Side-chain requirements for a minibinder against holo-[acyl-carrier-protein] synthase

The surface considered here, on holo-[acyl-carrier-protein] synthase from Mycoplasmatota, is formed mostly by strands from the two ends of the chain, together with adjoining loops and part of a helix. The binder that covers it is a helical minibinder of 73 residues.

Target sequence: MDSIGVDIVEFSRIKEMMNDKFIKRILSVKELELFNSFKSEKRKVEYLAGRFAAKEAYTKVYKKFNEKLNFTDVEVLKDEFGAPYIISKYHPEDEILVSISHSENYAVAMCIKK

Starting binder sequence: MSEVEREMAELVAKIEPLIVELKKVPGGDEHAEALEEVIRRSAGMKDKDLKVILQNLKDFRKMSLELLEAKSQ

Here is the predicted structure of the unmutated complex.
Amino acid sequence: MDSIGVDIVEFSRIKEMMNDKFIKRILSVKELELFNSFKSEKRKVEYLAGRFAAKEAYTKVYKKFNEKLNFTDVEVLKDEFGAPYIISKYHPEDEILVSISHSENYAVAMCIKK
Amino acid sequence: MSEVEREMAELVAKIEPLIVELKKVPGGDEHAEALEEVIRRSAGMKDKDLKVILQNLKDFRKMSLELLEAKSQ
């Protein structure tokens, strides 16, 4: 059965929650390496907000299973063309499509299980 | 009403009957709820933020139409 999850995250919310403990709870080691490479706080906030929104959207795809997911086990990476994709420890047979967009104040993410 | 606000209203009007049809198919309730949530969260957003939401909703509508075609069999 196909499912969709959507999440919208305000950058101001991310700025309020952002500390080392929060970041390490959301980002995998690979994602954290890229996060730390950004020169500006604005880019760090946008990146973290986008990943948080994508992982929240991912959990909504599976909300009827009532699972507790560690966000570090759901990686949002980019392919050679810059398009996001998910590698997840959970439900490895499922194919998940993901999109992430940023506005001035929000990150928007959607996940679709094919 | 700004141009982007007008475009959003027109798109929402196209999405509303799609939501009705999604609720009639197996698994479509979850898709309908997602579209409704995005529309609801977009209320009161300023034009710069609405432009991003507008594009996402266009993509969501396209995917939902494809889902309905697949589920109507």
């Amino acid at each position: 059965m196909d499912s969709i999850g959507v999440d919208i995250v305000e950058f101001s919310r991310i700025k309020e929650m952002m500390n080392d403990k929060f970041i390490k709870r959301i980002l995998s080691v690979k994602e954290l390496e890229l996060f730390n490479s950004f020169k500006s706080e604005k880019r760090k906030v946008e990146y973290l907000a986008g990943r948080f929104a994508a992982k929240e959207a991912y959990t909504k795809v599976y909300k009827k299973f009532n699972e507790k997911l560690n966000f570090t086990d759901v990686e949002v990476l980019k392919d050679e063309f810059g398009a996001p994709y998910i590698i997840s420890k959970y439900h490895p047979e499922d194919e998940i499509l993901v999109s992430i967009s940023h506005s001035e104040n929000y990150a928007v993410a959607m996940c679709i299980k094919k | 009403m700004s141009e982007v606000e007008r475009e959003m209203a027109e798109l929402v009007a196209k999405i509303e009957p799609l939501i009705v049809e999604l609720k009639k198919v197996p698994g479509g309730d979850e898709h309908a709820e997602a579209l409704e949530e995005v529309i609801r969260r977009s209320a009161g957003m300023k034009d710069k933020d609405l432009k991003v939401i507008l594009q996402n909703l266009k993509d969501f509508r396209k995917m939902s139409l494809e889902l309905l075609e697949a589920k109507s069999q």

All structures and outcomes described here are computed predictions, and none is a laboratory measurement. Each variant is made from the current lead, the best design up to that point, and is compared with it. Substitutions always refer to the binder. The first lead is the starting design, which cannot be placed on the target with confidence.

The substitution N56->H, in the third helix of the binder, is predicted to strengthen binding to the target. The complex now has a defined arrangement, in which H56 hydrogen bonds to target S101 and packs against both S101 and V108. An imidazole ring offers polar nitrogens and a flat face, which plausibly suits a site where a hydroxyl lies beside a hydrophobic side chain. This variant becomes the current lead.

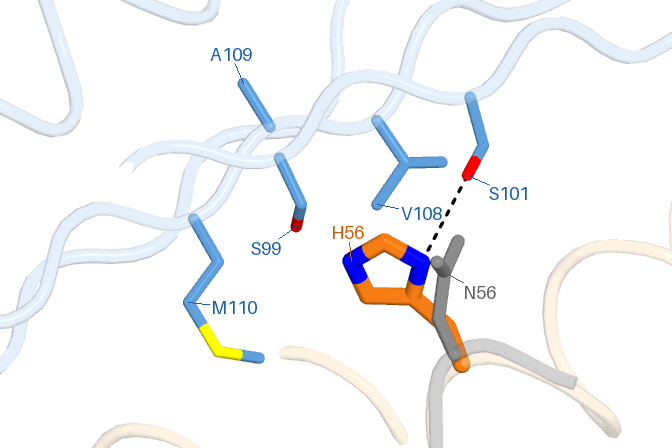
N56->H, with the old side chain in gray, the new one in orange, and target S99, S101, V108, A109 and M110 in blue. Dashes in these pictures mark polar contacts in a single prediction; the text counts only contacts that most of the models share.

With M63->Y, further along the third helix, the modelled complex seems about as tightly bound. Methionine rests on target M110 and I112, and tyrosine keeps these partners while also reaching target M1. A chain terminus is often mobile, so touching it may be worth little. The lead retains M63.

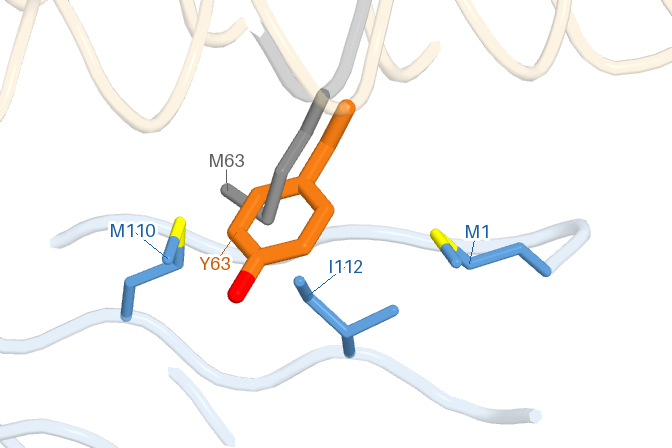
M63->Y beside target M1, M110 and I112.

The expectation for V52->I, also in the third helix, is that it weakens binding. Both side chains lie against target H102 and S103, so the extra carbon finds no new partner, although binder V38 gains a contact with target I8. The contacts do not explain the decline, and valine stays.

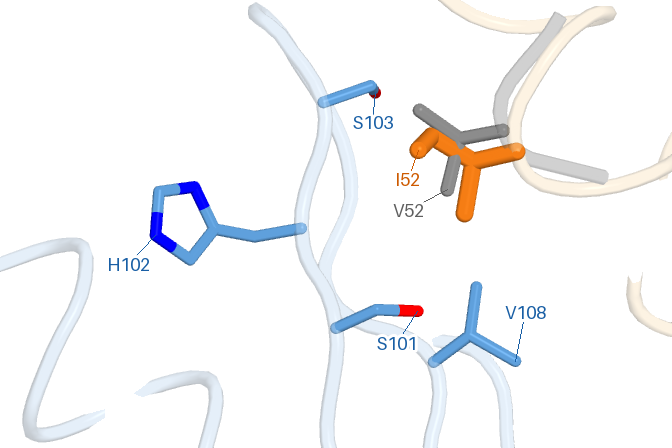
V52->I with target S101, H102, S103 and V108.

In a word, the prediction for L11->I together with V52->T is worse. Position 11, in the first helix, has no persistent contact with the target in either form. T52 keeps the packing on target H102 and S103 and extends it to S101. The cost could come from partly burying a hydroxyl or from disturbing the first helix, and the two cannot be separated. Neither substitution is kept.

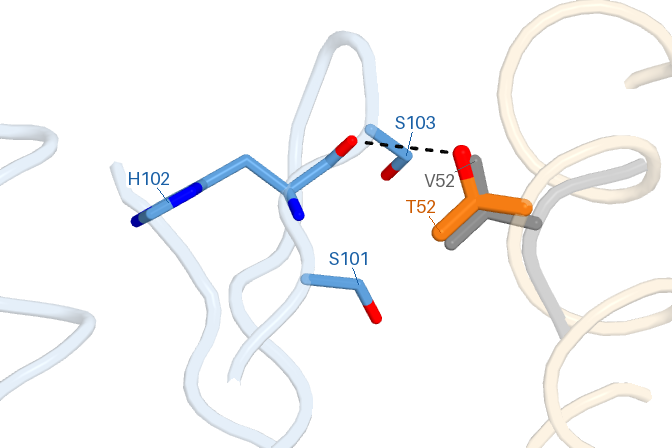
V52->T against target S101, H102 and S103.

For R41->I, in the second helix, the conclusion is that predicted binding deteriorates sharply. In the lead, R41 lies against target I8 and hydrogen bonds to its backbone, whereas the variant has no reliable placement. Isoleucine is shorter and has no side-chain donor, which suggests that hydrophobicity alone cannot replace this link to the target's main chain. Arginine is retained.

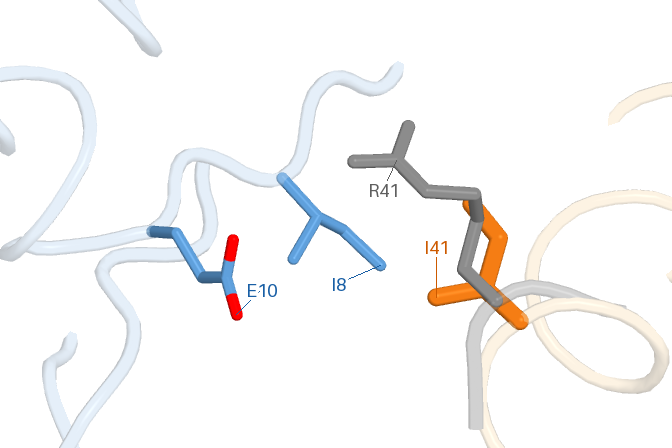
R41->I near target I8 and E10.

D49->N, near the start of the binder's third helix, is predicted to weaken binding greatly. The aspartate hydrogen bonds to target S103 and N105 and to the backbone of E104 and N105, while nestling against S103, N105 and Y106. With asparagine, the binder no longer docks convincingly. The two side chains are nearly the same size, so this loop probably requires a charged group whose oxygens both accept hydrogen bonds. The lead is unchanged.

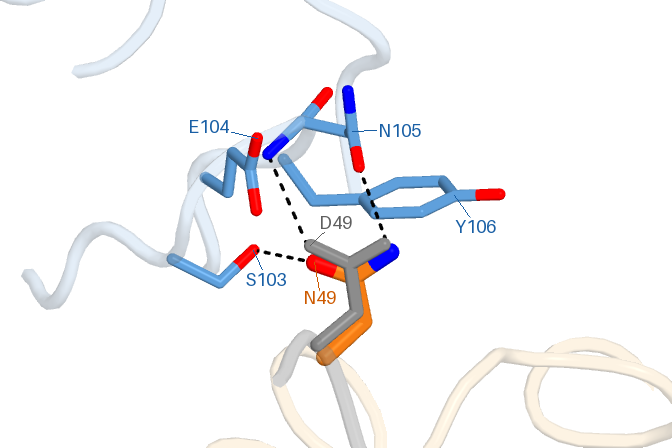
D49->N at target S103, E104, N105 and Y106.

With D49->S, the computed complex seems far more loosely bound. The aspartate's network with the target loop from S103 to N105 gives way to an uncertain arrangement of the two chains. Serine can form hydrogen bonds, but it is neutral and probably too short to span the same donors. The variant is set aside.

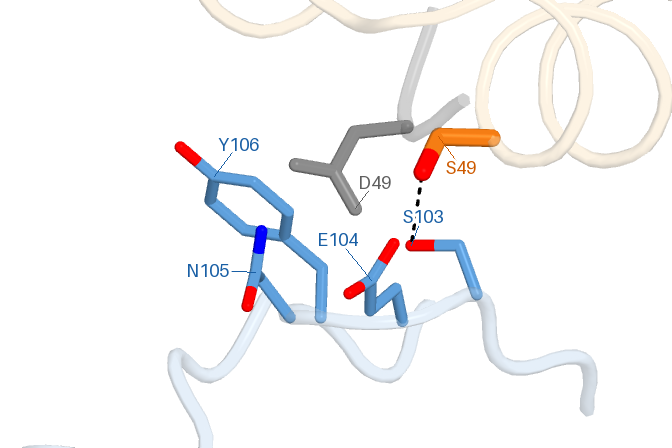
D49->S at target S103, E104, N105 and Y106.

The expectation for E30->L combined with D49->N is much weaker binding. In the lead, E30 of the second helix touches and hydrogen bonds to target S3 and forms a salt bridge with target K64. Leucine can make neither polar interaction, and no dependable binding mode emerges. Because D49->N is already very damaging alone, the result says little about L30. Both are discarded.

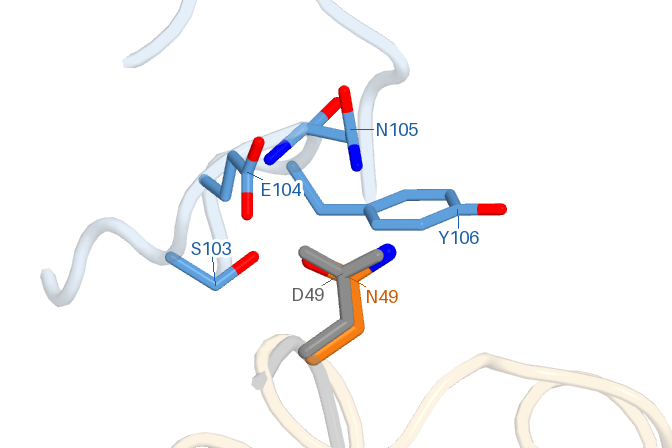
D49->N with target S103 to Y106, the variant superposed on the earlier design's pose.

Put briefly, the prediction for D49->Q is far worse. Where aspartate engages the target loop around S103, glutamine leaves the binder without a well-defined position. It has the neutral amide of asparagine on a longer chain, and the added reach apparently does not make up for the missing carboxylate. D49 remains.

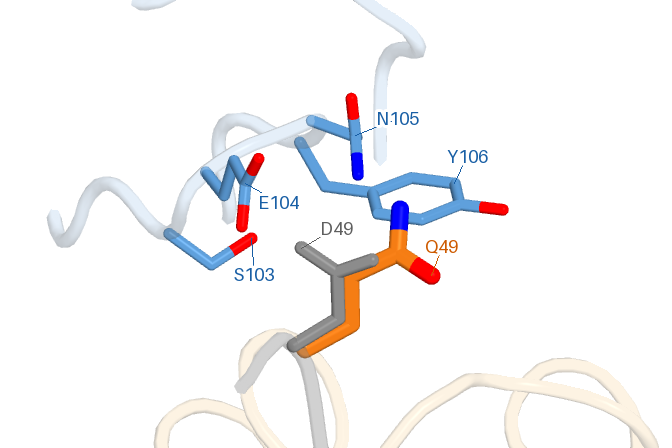
D49->Q with target S103 to Y106, the variant laid onto the earlier design's pose.

For I53->H, in the third helix, the conclusion is that modelled binding deteriorates severely. Isoleucine only grazes target I8 and V108, yet with histidine the complex cannot be modelled with assurance. A bulkier, polar ring may fit poorly between these hydrophobic residues, or it may upset the packing of the binder's own helices. Light contact therefore need not mean that a position is free to vary. The lead keeps I53.

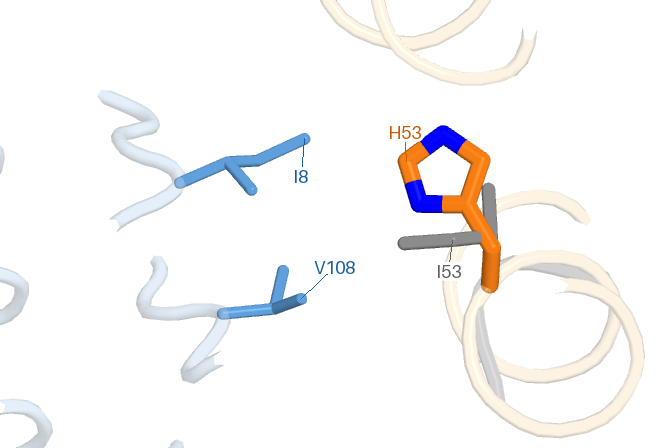
I53->H near target I8 and V108, the variant superposed on the earlier design's pose.

E7->Q and H31->Y, made together in the binder, are predicted to strengthen binding. Position 7, in the first helix, makes no lasting target contact before or after, while position 31, in the second, packs against target I4 as either residue. The larger aromatic ring may cover that isoleucine better, but removing a charge at position 7 could also contribute, so neither earns the credit alone. Both pass into the current lead.

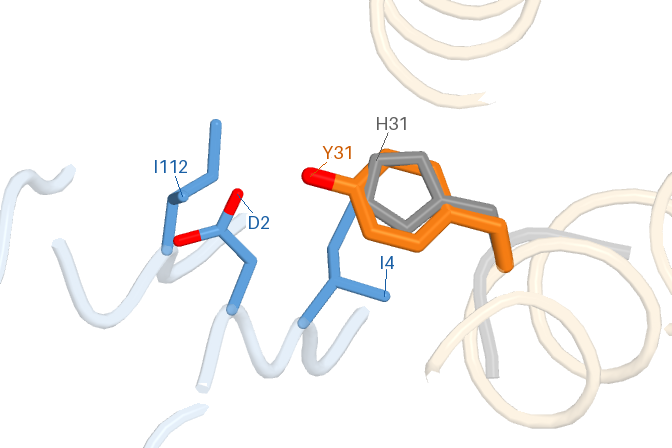
H31->Y with target D2, I4 and I112.

With E30->S, the modelled complex seems more tightly bound. Glutamate in the current lead contacts and hydrogen bonds to target S3. Serine instead hydrogen bonds to the backbone of target D2 and I4 and packs against I4, and binder V38 comes into contact with target I8. The short side chain may let the second helix settle closer to the strand. S30 is carried forward.

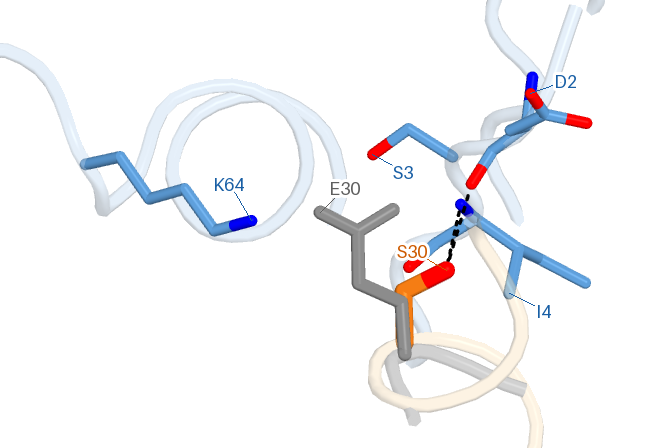
E30->S among target D2, S3, I4 and K64.

The expectation for P26->H, in the loop before the second helix, is that it weakens binding. Proline only brushes target D2, and histidine has no consistent target partner. So small a loss of contact hardly accounts for the result, and the rigidity that proline lends the loop may matter more. Proline stays.

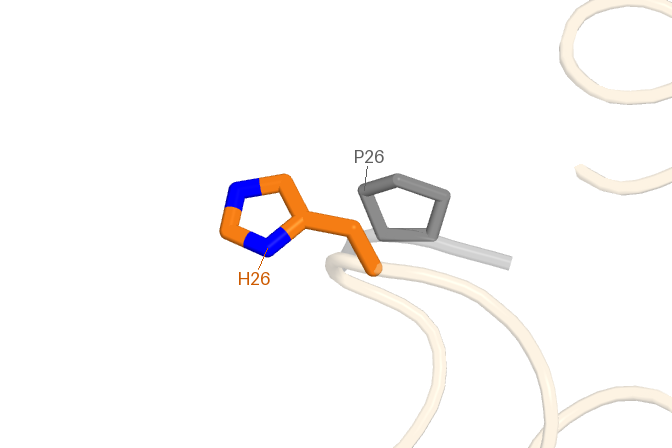
P26->H, with no target residue close enough to be drawn.

In short, the prediction for D49->P with I53->L is far worse. The lead's hydrogen bonds from D49 to the target loop, and the light touch of I53 on target I8 and V108, are replaced by no trustworthy interface. Loss of the aspartate would be a sufficient explanation, given the single substitutions at that position, so the effect of leucine remains unknown. Neither is adopted.

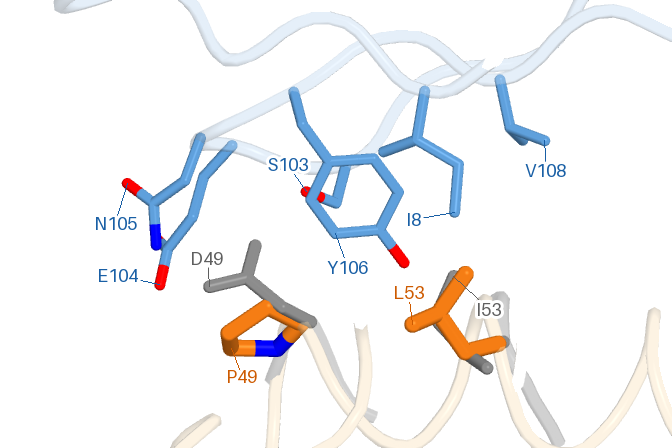
D49->P and I53->L with target I8, S103 to Y106, and V108.

For D49->F with F60->W, the conclusion is that computed binding deteriorates greatly. In the lead, F60 of the third helix covers target I4, V6 and M110, but the variant's position on the target is unresolved. Phenylalanine at position 49 cannot supply the aspartate's hydrogen bonds. Tryptophan might also crowd the hydrophobic patch, although this pairing cannot establish that. The lead stands.

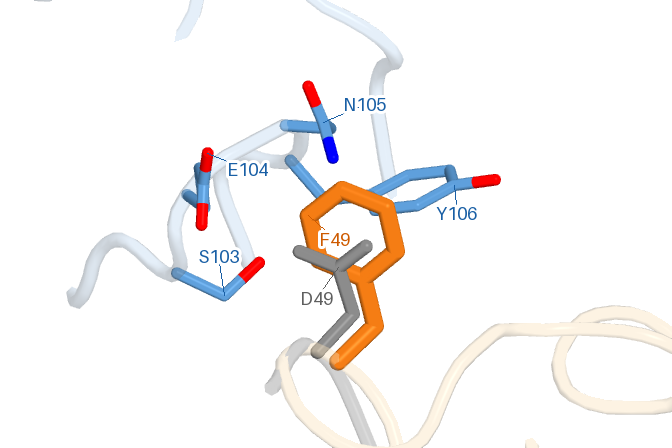
D49->F with target S103 to Y106, the variant laid onto the earlier design's pose.

F60->L in the binder is predicted to strengthen binding to the target. Leucine keeps the packing on target V6 and M110 and gives up the contact with I4. A smaller aliphatic side chain may fit between the helix and the strands more comfortably than a rigid ring, which would make fit more important here than reach. This variant becomes the current lead.

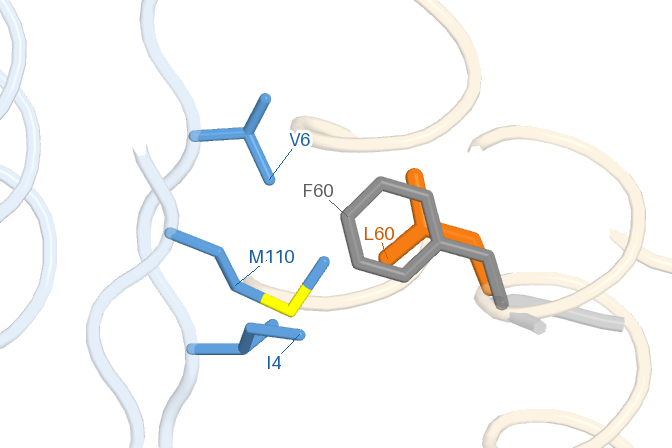
F60->L over target I4, V6 and M110.

With A34->L, in the second helix, the predicted complex seems much more loosely bound. Alanine sits against target V6. Leucine additionally reaches target I4, as does binder M63, but binder S30 loses both its packing on I4 and its hydrogen bond to that residue's backbone. A close approach of like charges, binder E37 and target D7, also disappears. Together these changes suggest that the larger side chain levers the helix away from the strand. Alanine is retained.

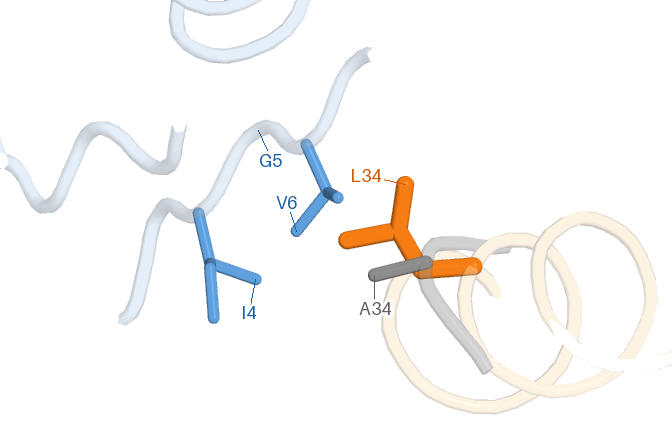
A34->L against target I4, G5 and V6.

The expectation for A32->V is that it leaves binding essentially unchanged. Although it also belongs to the second helix, position 32 has no sustained target contact as either residue, which probably explains why added bulk is tolerated. Binder M63 gains a contact with target I4 without evident benefit, and the lead keeps A32.

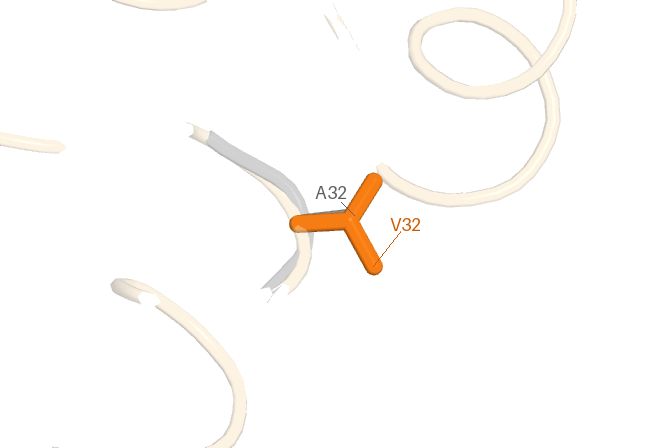
A32->V, with no target residue near enough to be shown.

In a word, the prediction for L60->V with M63->Y is neutral. Valine only skims target V6 and M110, where leucine packs, while tyrosine extends the contact at position 63 from target M110 to M1 and I112. The binder shifts, bringing its Y31, A34 and V52 against target V6, K60 and H102, respectively. Meanwhile, binder S30 loses its hydrogen bond and packing with target I4, and binder E33 loses its salt bridge to target K63. Gains and losses appear to cancel, and the pair is not adopted.

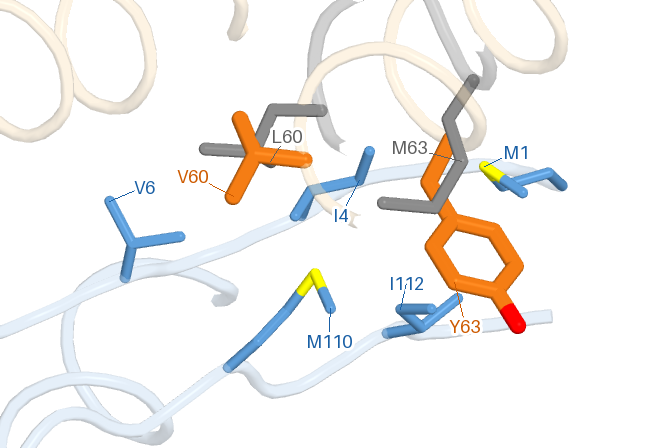
L60->V and M63->Y with target M1, I4, V6, M110 and I112.

The best design overall thus carries E7->Q, E30->S, H31->Y, N56->H and F60->L. It is predicted to bind far better than the starting design, and its interface is modelled with confidence.

Final binder sequence: MSEVERQMAELVAKIEPLIVELKKVPGGDSYAEALEEVIRRSAGMKDKDLKVILQHLKDLRKMSLELLEAKSQ

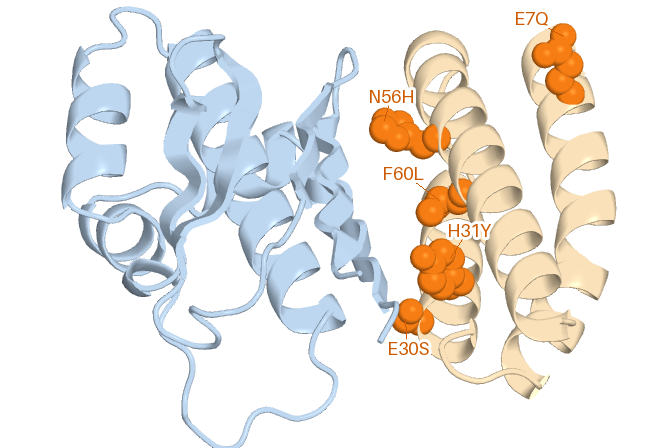
The whole final complex, with the target in pale blue, the binder in pale orange and the side chains that differ from the start as orange spheres.

The predictions favor a binder that lays its second and third helices across the target's hydrophobic strands and secures them with precise polar contacts. The clearest preference is for aspartate at binder position 49, facing the target loop from S103 to N105. Arginine at 41 and serine at 30 are favored for bonding to the backbone of target I8 and I4, respectively, and histidine at 56 for bonding to target S101 while resting on V108. Salt bridges from binder E33 and K48 to target K63 and E104 accompany these contacts, although their value is untested.

For packing, the predictions favor modest nonpolar side chains on the binder: alanine at 34 against target V6, valine at 52 against target S103, isoleucine at 53 near target I8 and V108, and leucine at 60 over target V6 and M110. Tyrosine at 31, on target I4, is supported only in combination with E7->Q, while position 63 accepts methionine or tyrosine. They argue against replacing binder D49, R41 or P26, placing a polar ring at 53, or adding bulk at 34 or 52. On this surface, additional contacts do not by themselves improve predicted binding, particularly when they come at the expense of a hydrogen bond to the target's backbone.